# A minibinder against the strands and loop of COSY_0496

The binder covers a patch of β-strands and an adjoining polar loop on the UPF0250 protein COSY_0496 from Vesicomyosocius okutanii subsp. Calyptogena okutanii. This surface presents aromatic rings bordered by serines and lysines, and the 66-residue minibinder meets it with two helices and their connecting loop.

Target sequence: MITVNSTSETLFNFPCDYSIKIFGKNCEKFQNTICTIVERHTHKLNPNKITKKHSSKGNYVSFSIRIIANSRIQLDSINQDLKNCNLVSYVL

Starting binder: SSSELAAEAERNVAIGKPLRDEFGPEEVRLIYRSIRRMNRAFLSIVEKAGDEDAARRIRRSLRALN

All structures here are computed, and each effect on binding comes from a calculated assessment of the interface rather than an experiment. Each variant is compared with its parent, the best design up to that point. Residues belong to the binder unless identified as the target's.

## 1. Positions 19 and 27

Swapping leucine 19 to tyrosine and glutamate 27 to methionine leaves predicted binding about the same. The binder adopts a different pose, with residue 19 moving from target Tyr60 to Tyr90. Residue 27 loses its salt bridge to target Lys53 but adds packing against target Gly24 and Tyr60, which may compensate. The starting design remains the parent.

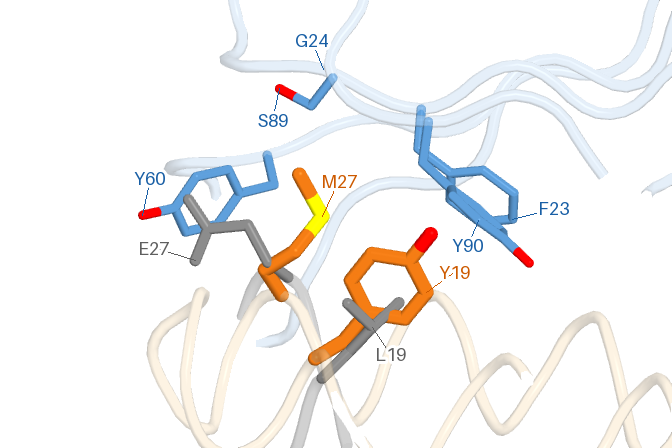
Tyr19 and Met27 (orange) and the old side chains (gray, overlaid on the new pose) appear with target Phe23, Gly24, Tyr60, Ser89 and Tyr90 (blue). Only one of the repeated predictions is pictured each time, with dashes for its possible hydrogen bonds; the text goes by what most predictions agree on, which may be fewer bonds.

## 2. Positions 18 and 22

With proline 18 to leucine and glutamate 22 to glutamine, the design is predicted to bind far worse. It cannot be placed reliably on the target. The parent's Glu22 hydrogen-bonds to Ser55 and Asn59 of the target loop, where a neutral amide may be a poorer partner, though either swap could be responsible. Both are dropped.

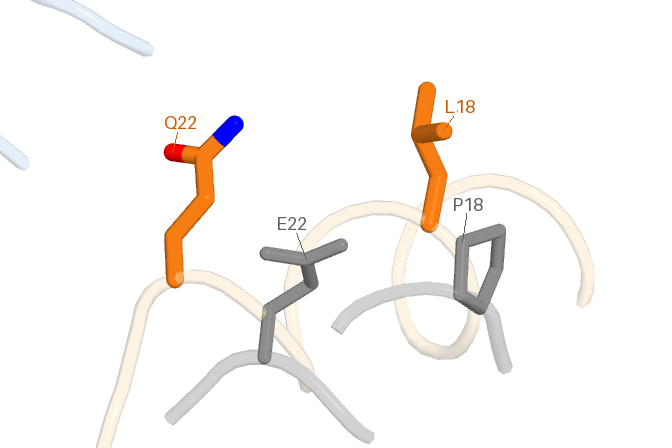
Leu18 and Gln22 are shown with the parent overlaid on the new pose and no target residue near enough to draw.

## 3. Position 23

Phenylalanine 23 to isoleucine is expected to reduce affinity sharply. In the parent, this loop residue nestles among target Phe23, Ser55, Tyr60, Val61 and Ser62. The variant has no dependable pose and is discarded, suggesting that hydrophobicity alone cannot replace the flat ring.

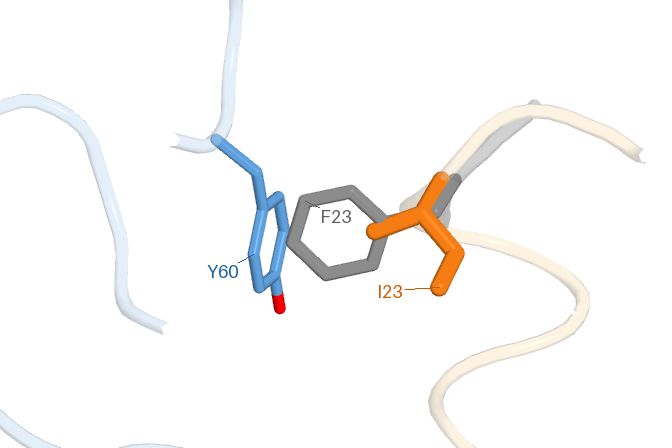
Ile23 appears with target Tyr60, the parent overlaid on the new pose.

## 4. Positions 33 and 38

After arginine 33 to histidine and methionine 38 to phenylalanine, the modelled interface improves greatly. Both lie in the second helix. Arg33 grazes target Thr7, whereas His33 has no lasting contact, and Phe38 only brushes target Lys83 and Tyr90 where Met38 rests against Tyr90. Ile35 gains a backbone hydrogen bond to target Tyr90, but the contacts hardly explain so large a gain. This variant becomes the parent.

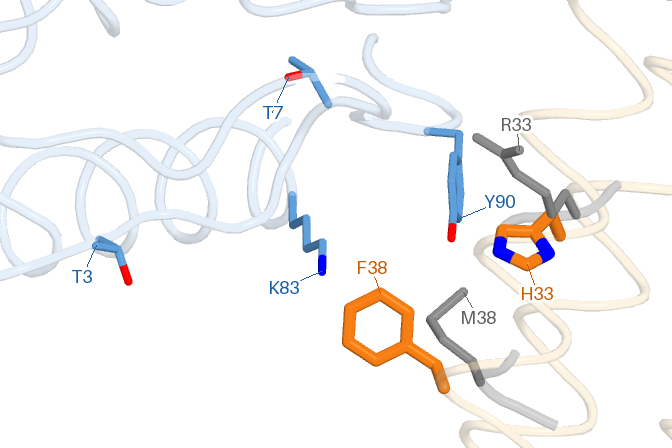
His33 and Phe38 are shown with target Thr3, Thr7, Lys83 and Tyr90.

## 5. Positions 18 and 23

Proline 18 to leucine with phenylalanine 23 to serine is predicted to diminish binding severely. Leu18, like proline, skims target Tyr60. Ser23 gives up the ring's packing for a faint touch on target Ser56, the likelier cause, and Ile15 and Ile31 lose contact with target Tyr90. The parent stands.

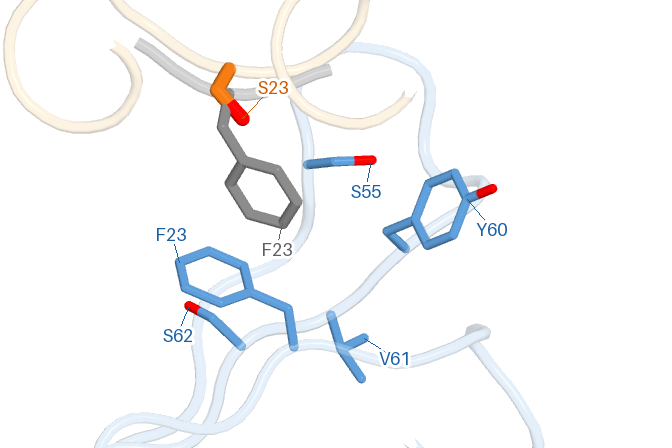
Ser23 is shown with target Phe23, Ser55, Tyr60, Val61 and Ser62.

## 6. Positions 15 and 21

The variant carrying isoleucine 15 to glutamine and aspartate 21 to lysine is expected to be a much weaker binder. No credible pose emerges. In the parent's first helix, Ile15 lies against target Ser89 and Tyr90, and Asp21 makes a backbone hydrogen bond to target Ser56. Lost nonpolar packing or a positive charge near target Lys57 could each be at fault, and neither swap is kept.

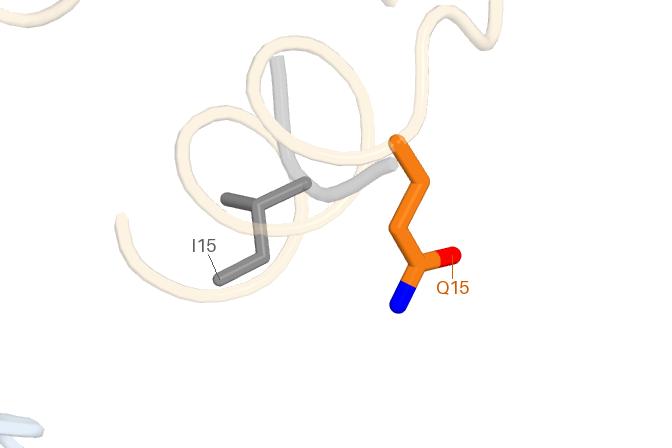
Gln15 is shown with the parent overlaid on the new pose and no target residue in drawing range.

## 7. Position 31

Isoleucine 31 to alanine is expected to reduce affinity. Ile31 spans target Phe23 and Tyr90 from the second helix, while alanine reaches only Tyr90, and the Ile35 backbone hydrogen bond disappears. A methyl group seems too small to cover both rings, so isoleucine stays.

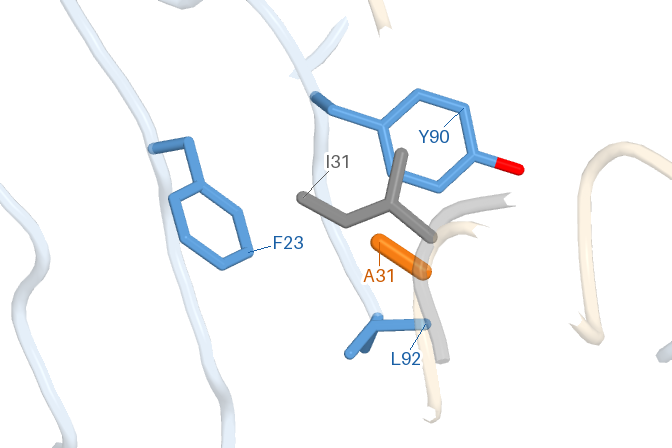
Ala31 appears with target Phe23, Tyr90 and Leu92.

## 8. Positions 23 and 35

With phenylalanine 23 to lysine and isoleucine 35 to tryptophan, the modelled interface deteriorates badly. The binder's placement becomes uncertain. Lysine brings charge to a largely aromatic site, and tryptophan may crowd target Tyr90, where Ile35 sits. Their effects cannot be separated, and both are dropped.

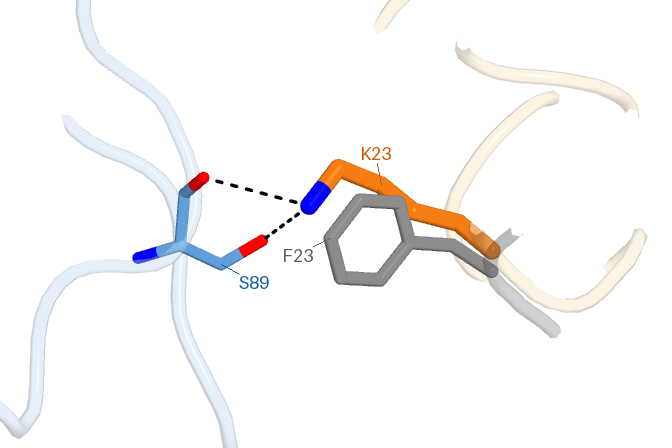
Lys23 appears with target Ser89, the parent overlaid on the new pose.

## 9. Positions 38 and 48

Phenylalanine 38 to methionine with lysine 48 to serine makes little difference to expected affinity. Met38 lies against target Val4 and Tyr90, while position 48 has no stable contact either way. Glu27 regains its salt bridge to target Lys53 as Ile35 loses its backbone hydrogen bond, possibly an even trade. The parent is retained.

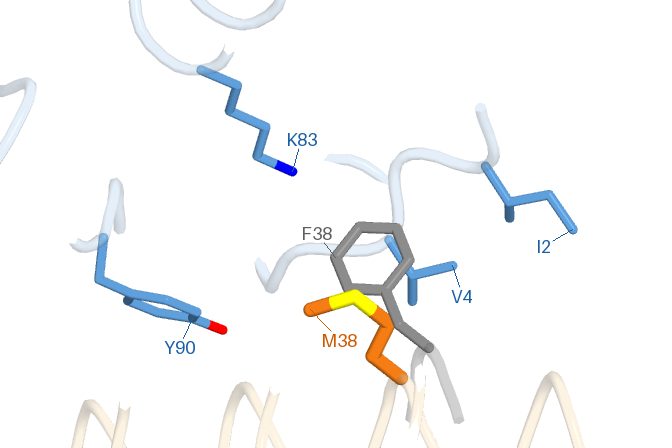
Met38 is shown with target Ile2, Val4, Lys83 and Tyr90.

## 10. Position 18

Proline 18 to isoleucine is predicted to boost binding slightly. A glancing contact with target Tyr60 becomes real packing, Leu19 reaches target Phe23, and Glu27 forms a salt bridge with target Lys53. Isoleucine plausibly covers the tyrosine better, and removing proline may also steady the first helix. The swap is carried forward.

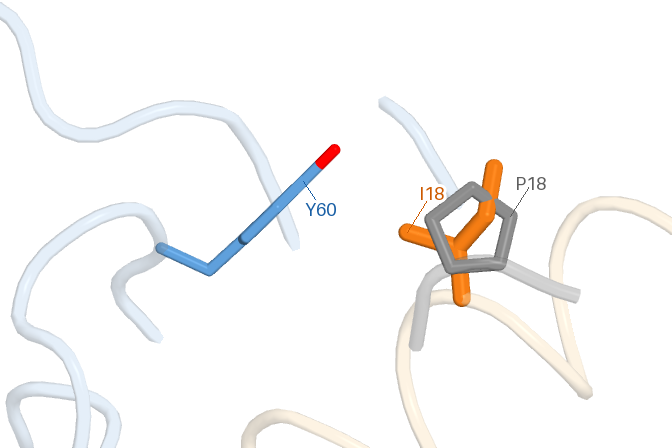
Ile18 is shown with target Tyr60.

## 11. Positions 30 and 31

Leucine 30 to glutamate plus isoleucine 31 to methionine leaves modelled binding essentially unchanged. Glu30 loosens the contact with target Leu92, while the flexible Met31 reaches target Tyr90 as well as Phe23. Asp21 gains a salt bridge to target Lys57, but Ile35 loses its backbone hydrogen bond. These changes appear to cancel, and the parent stays.

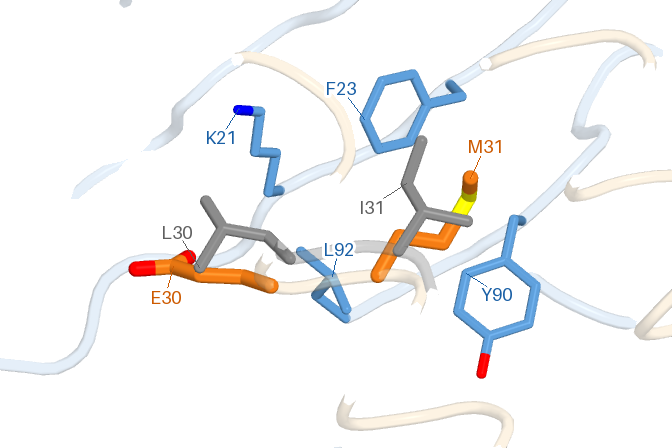
Glu30 and Met31 appear with target Lys21, Phe23, Tyr90 and Leu92.

## 12. Position 38

Phenylalanine 38 to methionine, now alone, is predicted to bind about as well as the parent. Phe38 here lies along target Thr3, Val4 and Asn5, and methionine keeps only Val4. The swap is not adopted, but its neutrality hints that the gain in variant 4 owes more to position 33.

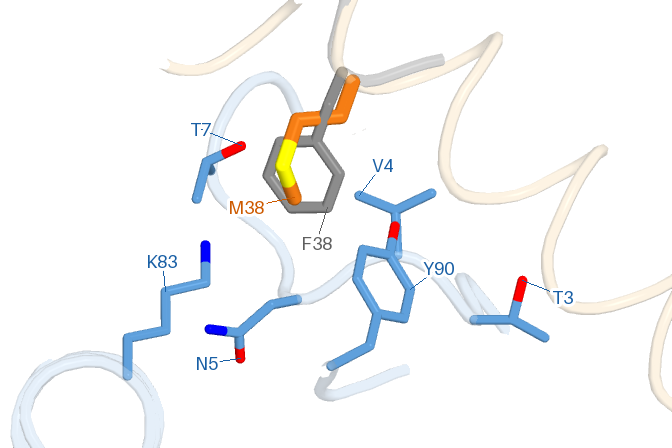
Met38 appears with target Thr3, Val4, Asn5, Thr7, Lys83 and Tyr90.

## 13. Positions 22 and 23

Glutamate 22 to arginine with phenylalanine 23 to tyrosine is expected to reduce affinity drastically. No trustworthy pose results. Arginine's side chain cannot accept hydrogen bonds from the target loop as glutamate's can, and tyrosine adds a hydroxyl to a closely packed site. Either could be the cause, and neither is kept.

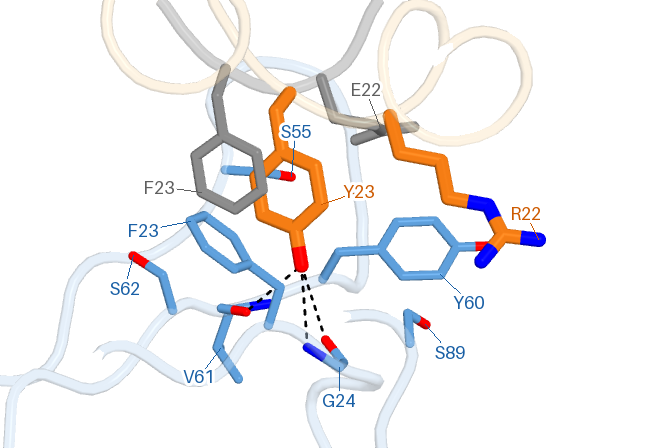
Arg22 and Tyr23 are shown with target residues including Phe23, Ser55, Tyr60 and Ser62.

## 14. Position 23

With phenylalanine 23 to valine, the design is predicted to bind much worse. As with isoleucine, the binder finds no convincing placement. A short, branched side chain probably cannot fill the space between target Phe23 and Tyr60, and the parent keeps phenylalanine.

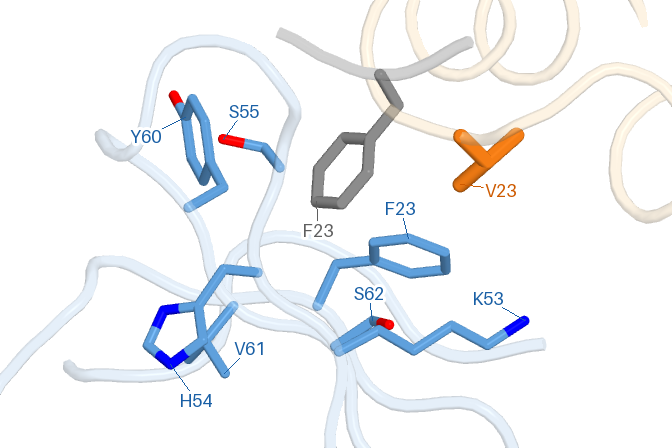
Val23 appears with target residues including Phe23, Ser55, Tyr60 and Val61.

## 15. Position 38

Phenylalanine 38 to serine is expected to enhance affinity. Packing against target Thr3, Val4 and Asn5 gives way to a light touch on target Tyr90. No new contact clearly accounts for the gain, although a small polar residue may accommodate the target's N-terminal segment more easily than phenylalanine or methionine. This variant becomes the parent.

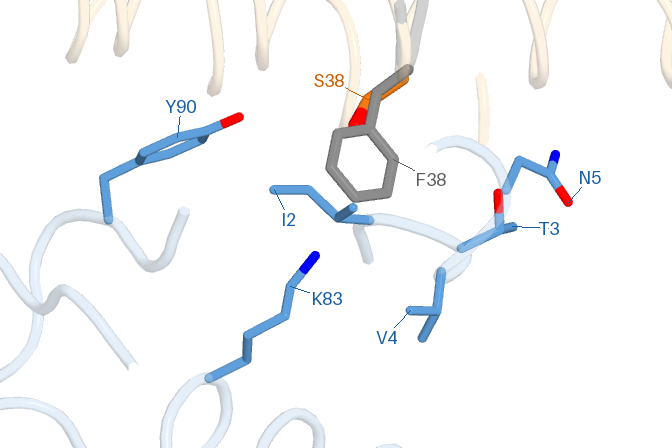
Ser38 is shown with target Ile2, Thr3, Val4, Asn5, Lys83 and Tyr90.

## 16. Position 22

On swapping glutamate 22 to serine, the modelled interface deteriorates sharply. Backbone hydrogen bonds to target Ser56 and packing against target Tyr60 survive, but the hydrogen bonds to target Ser55 and Asn59 vanish. Serine is apparently too short to hold the loop, so glutamate stays.

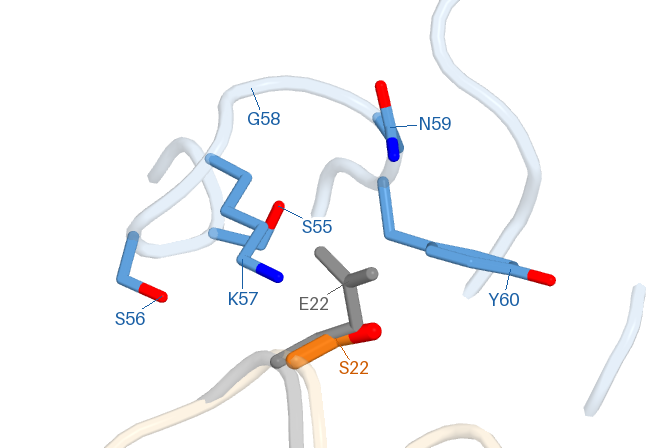
Ser22 appears with target residues Ser55 through Tyr60.

## 17. Position 22

Glutamate 22 to leucine is predicted to diminish binding greatly. Leucine offers bulk but no side-chain hydrogen bonds, and the variant lacks a reliable pose. This supports a need for polar partnering at the target loop, and the swap is dropped.

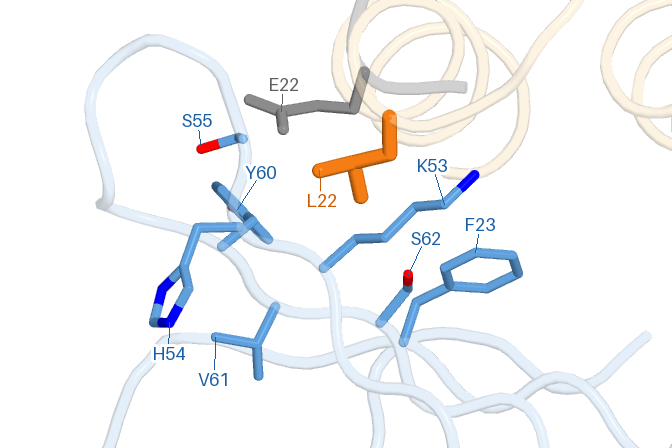
Leu22 is shown with target residues including Phe23, Ser55 and Tyr60, the parent overlaid on the new pose.

## 18. Position 30

The leucine 30 to tyrosine variant is expected to be a weaker binder. Tyr30 only grazes target Leu92, against which leucine packs, and Ile35 loses its backbone hydrogen bond. Variant 11 tolerates similar losses, so these contacts alone do not explain the decline. Leucine is retained.

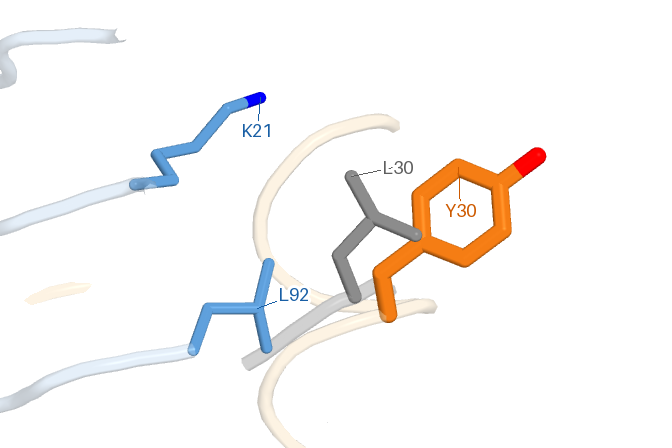
Tyr30 appears with target Lys21 and Leu92.

## 19. Positions 8 and 35

With glutamate 8 to tyrosine and isoleucine 35 to leucine, the design is predicted to bind worse. Position 8, in the first helix, trades a salt bridge with target Lys83 for packing against target Ile2. Leu35 preserves the contacts with target Tyr90, so the lost charge pair is the likelier, though unproven, cause. Neither swap is kept.

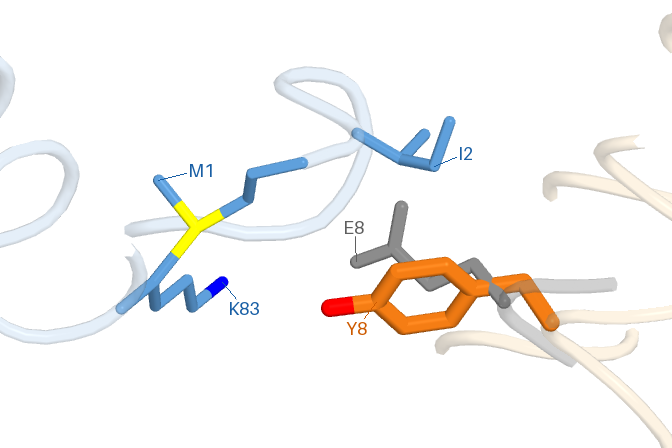
Tyr8 is shown with target Met1, Ile2 and Lys83.

## The resulting design

The best design is variant 15, which combines proline 18 to isoleucine, arginine 33 to histidine and methionine 38 to serine. It is expected to be a far stronger binder than the starting design, and its modelled interface is a confident one.

Final binder: SSSELAAEAERNVAIGKILRDEFGPEEVRLIYHSIRRSNRAFLSIVEKAGDEDAARRIRRSLRALN

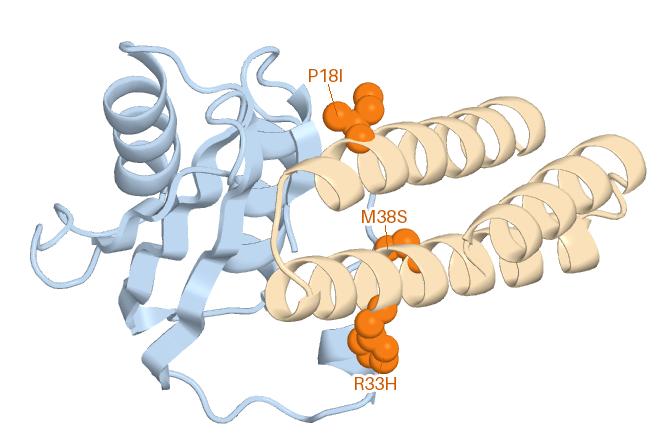
The whole final complex shows the target in pale blue and the binder in pale orange, with Ile18, His33 and Ser38 as orange spheres.

## What this target wants

The predictions favor Glu22 and Phe23 as the binder's anchor. Glutamate supplies the reach and hydrogen-bond acceptors for target Ser55 and Asn59, while phenylalanine fits against target Phe23 and Tyr60. Every variant altering either is predicted to bind far worse, including those with only serine or leucine at 22, or only isoleucine or valine at 23.

Around this anchor, the models favor aliphatic side chains: Ile18 and Leu19 on target Tyr60, Ile31 on target Phe23, Ile15 on target Ser89, Leu30 on target Leu92, and Ile35 on target Tyr90, to which Ser34 also hydrogen-bonds. Alanine at 31 and tyrosine at 30 are best avoided. Glu8 and Glu27 pair with target Lys83 and Lys53, though neither is tested alone and Glu27 appears replaceable.

At the periphery, the predictions prefer a small serine at 38 to a bulky hydrophobe and, less directly, histidine at 33 to arginine. Neither has much contact with the target, so more packing at the edge should not be assumed to help.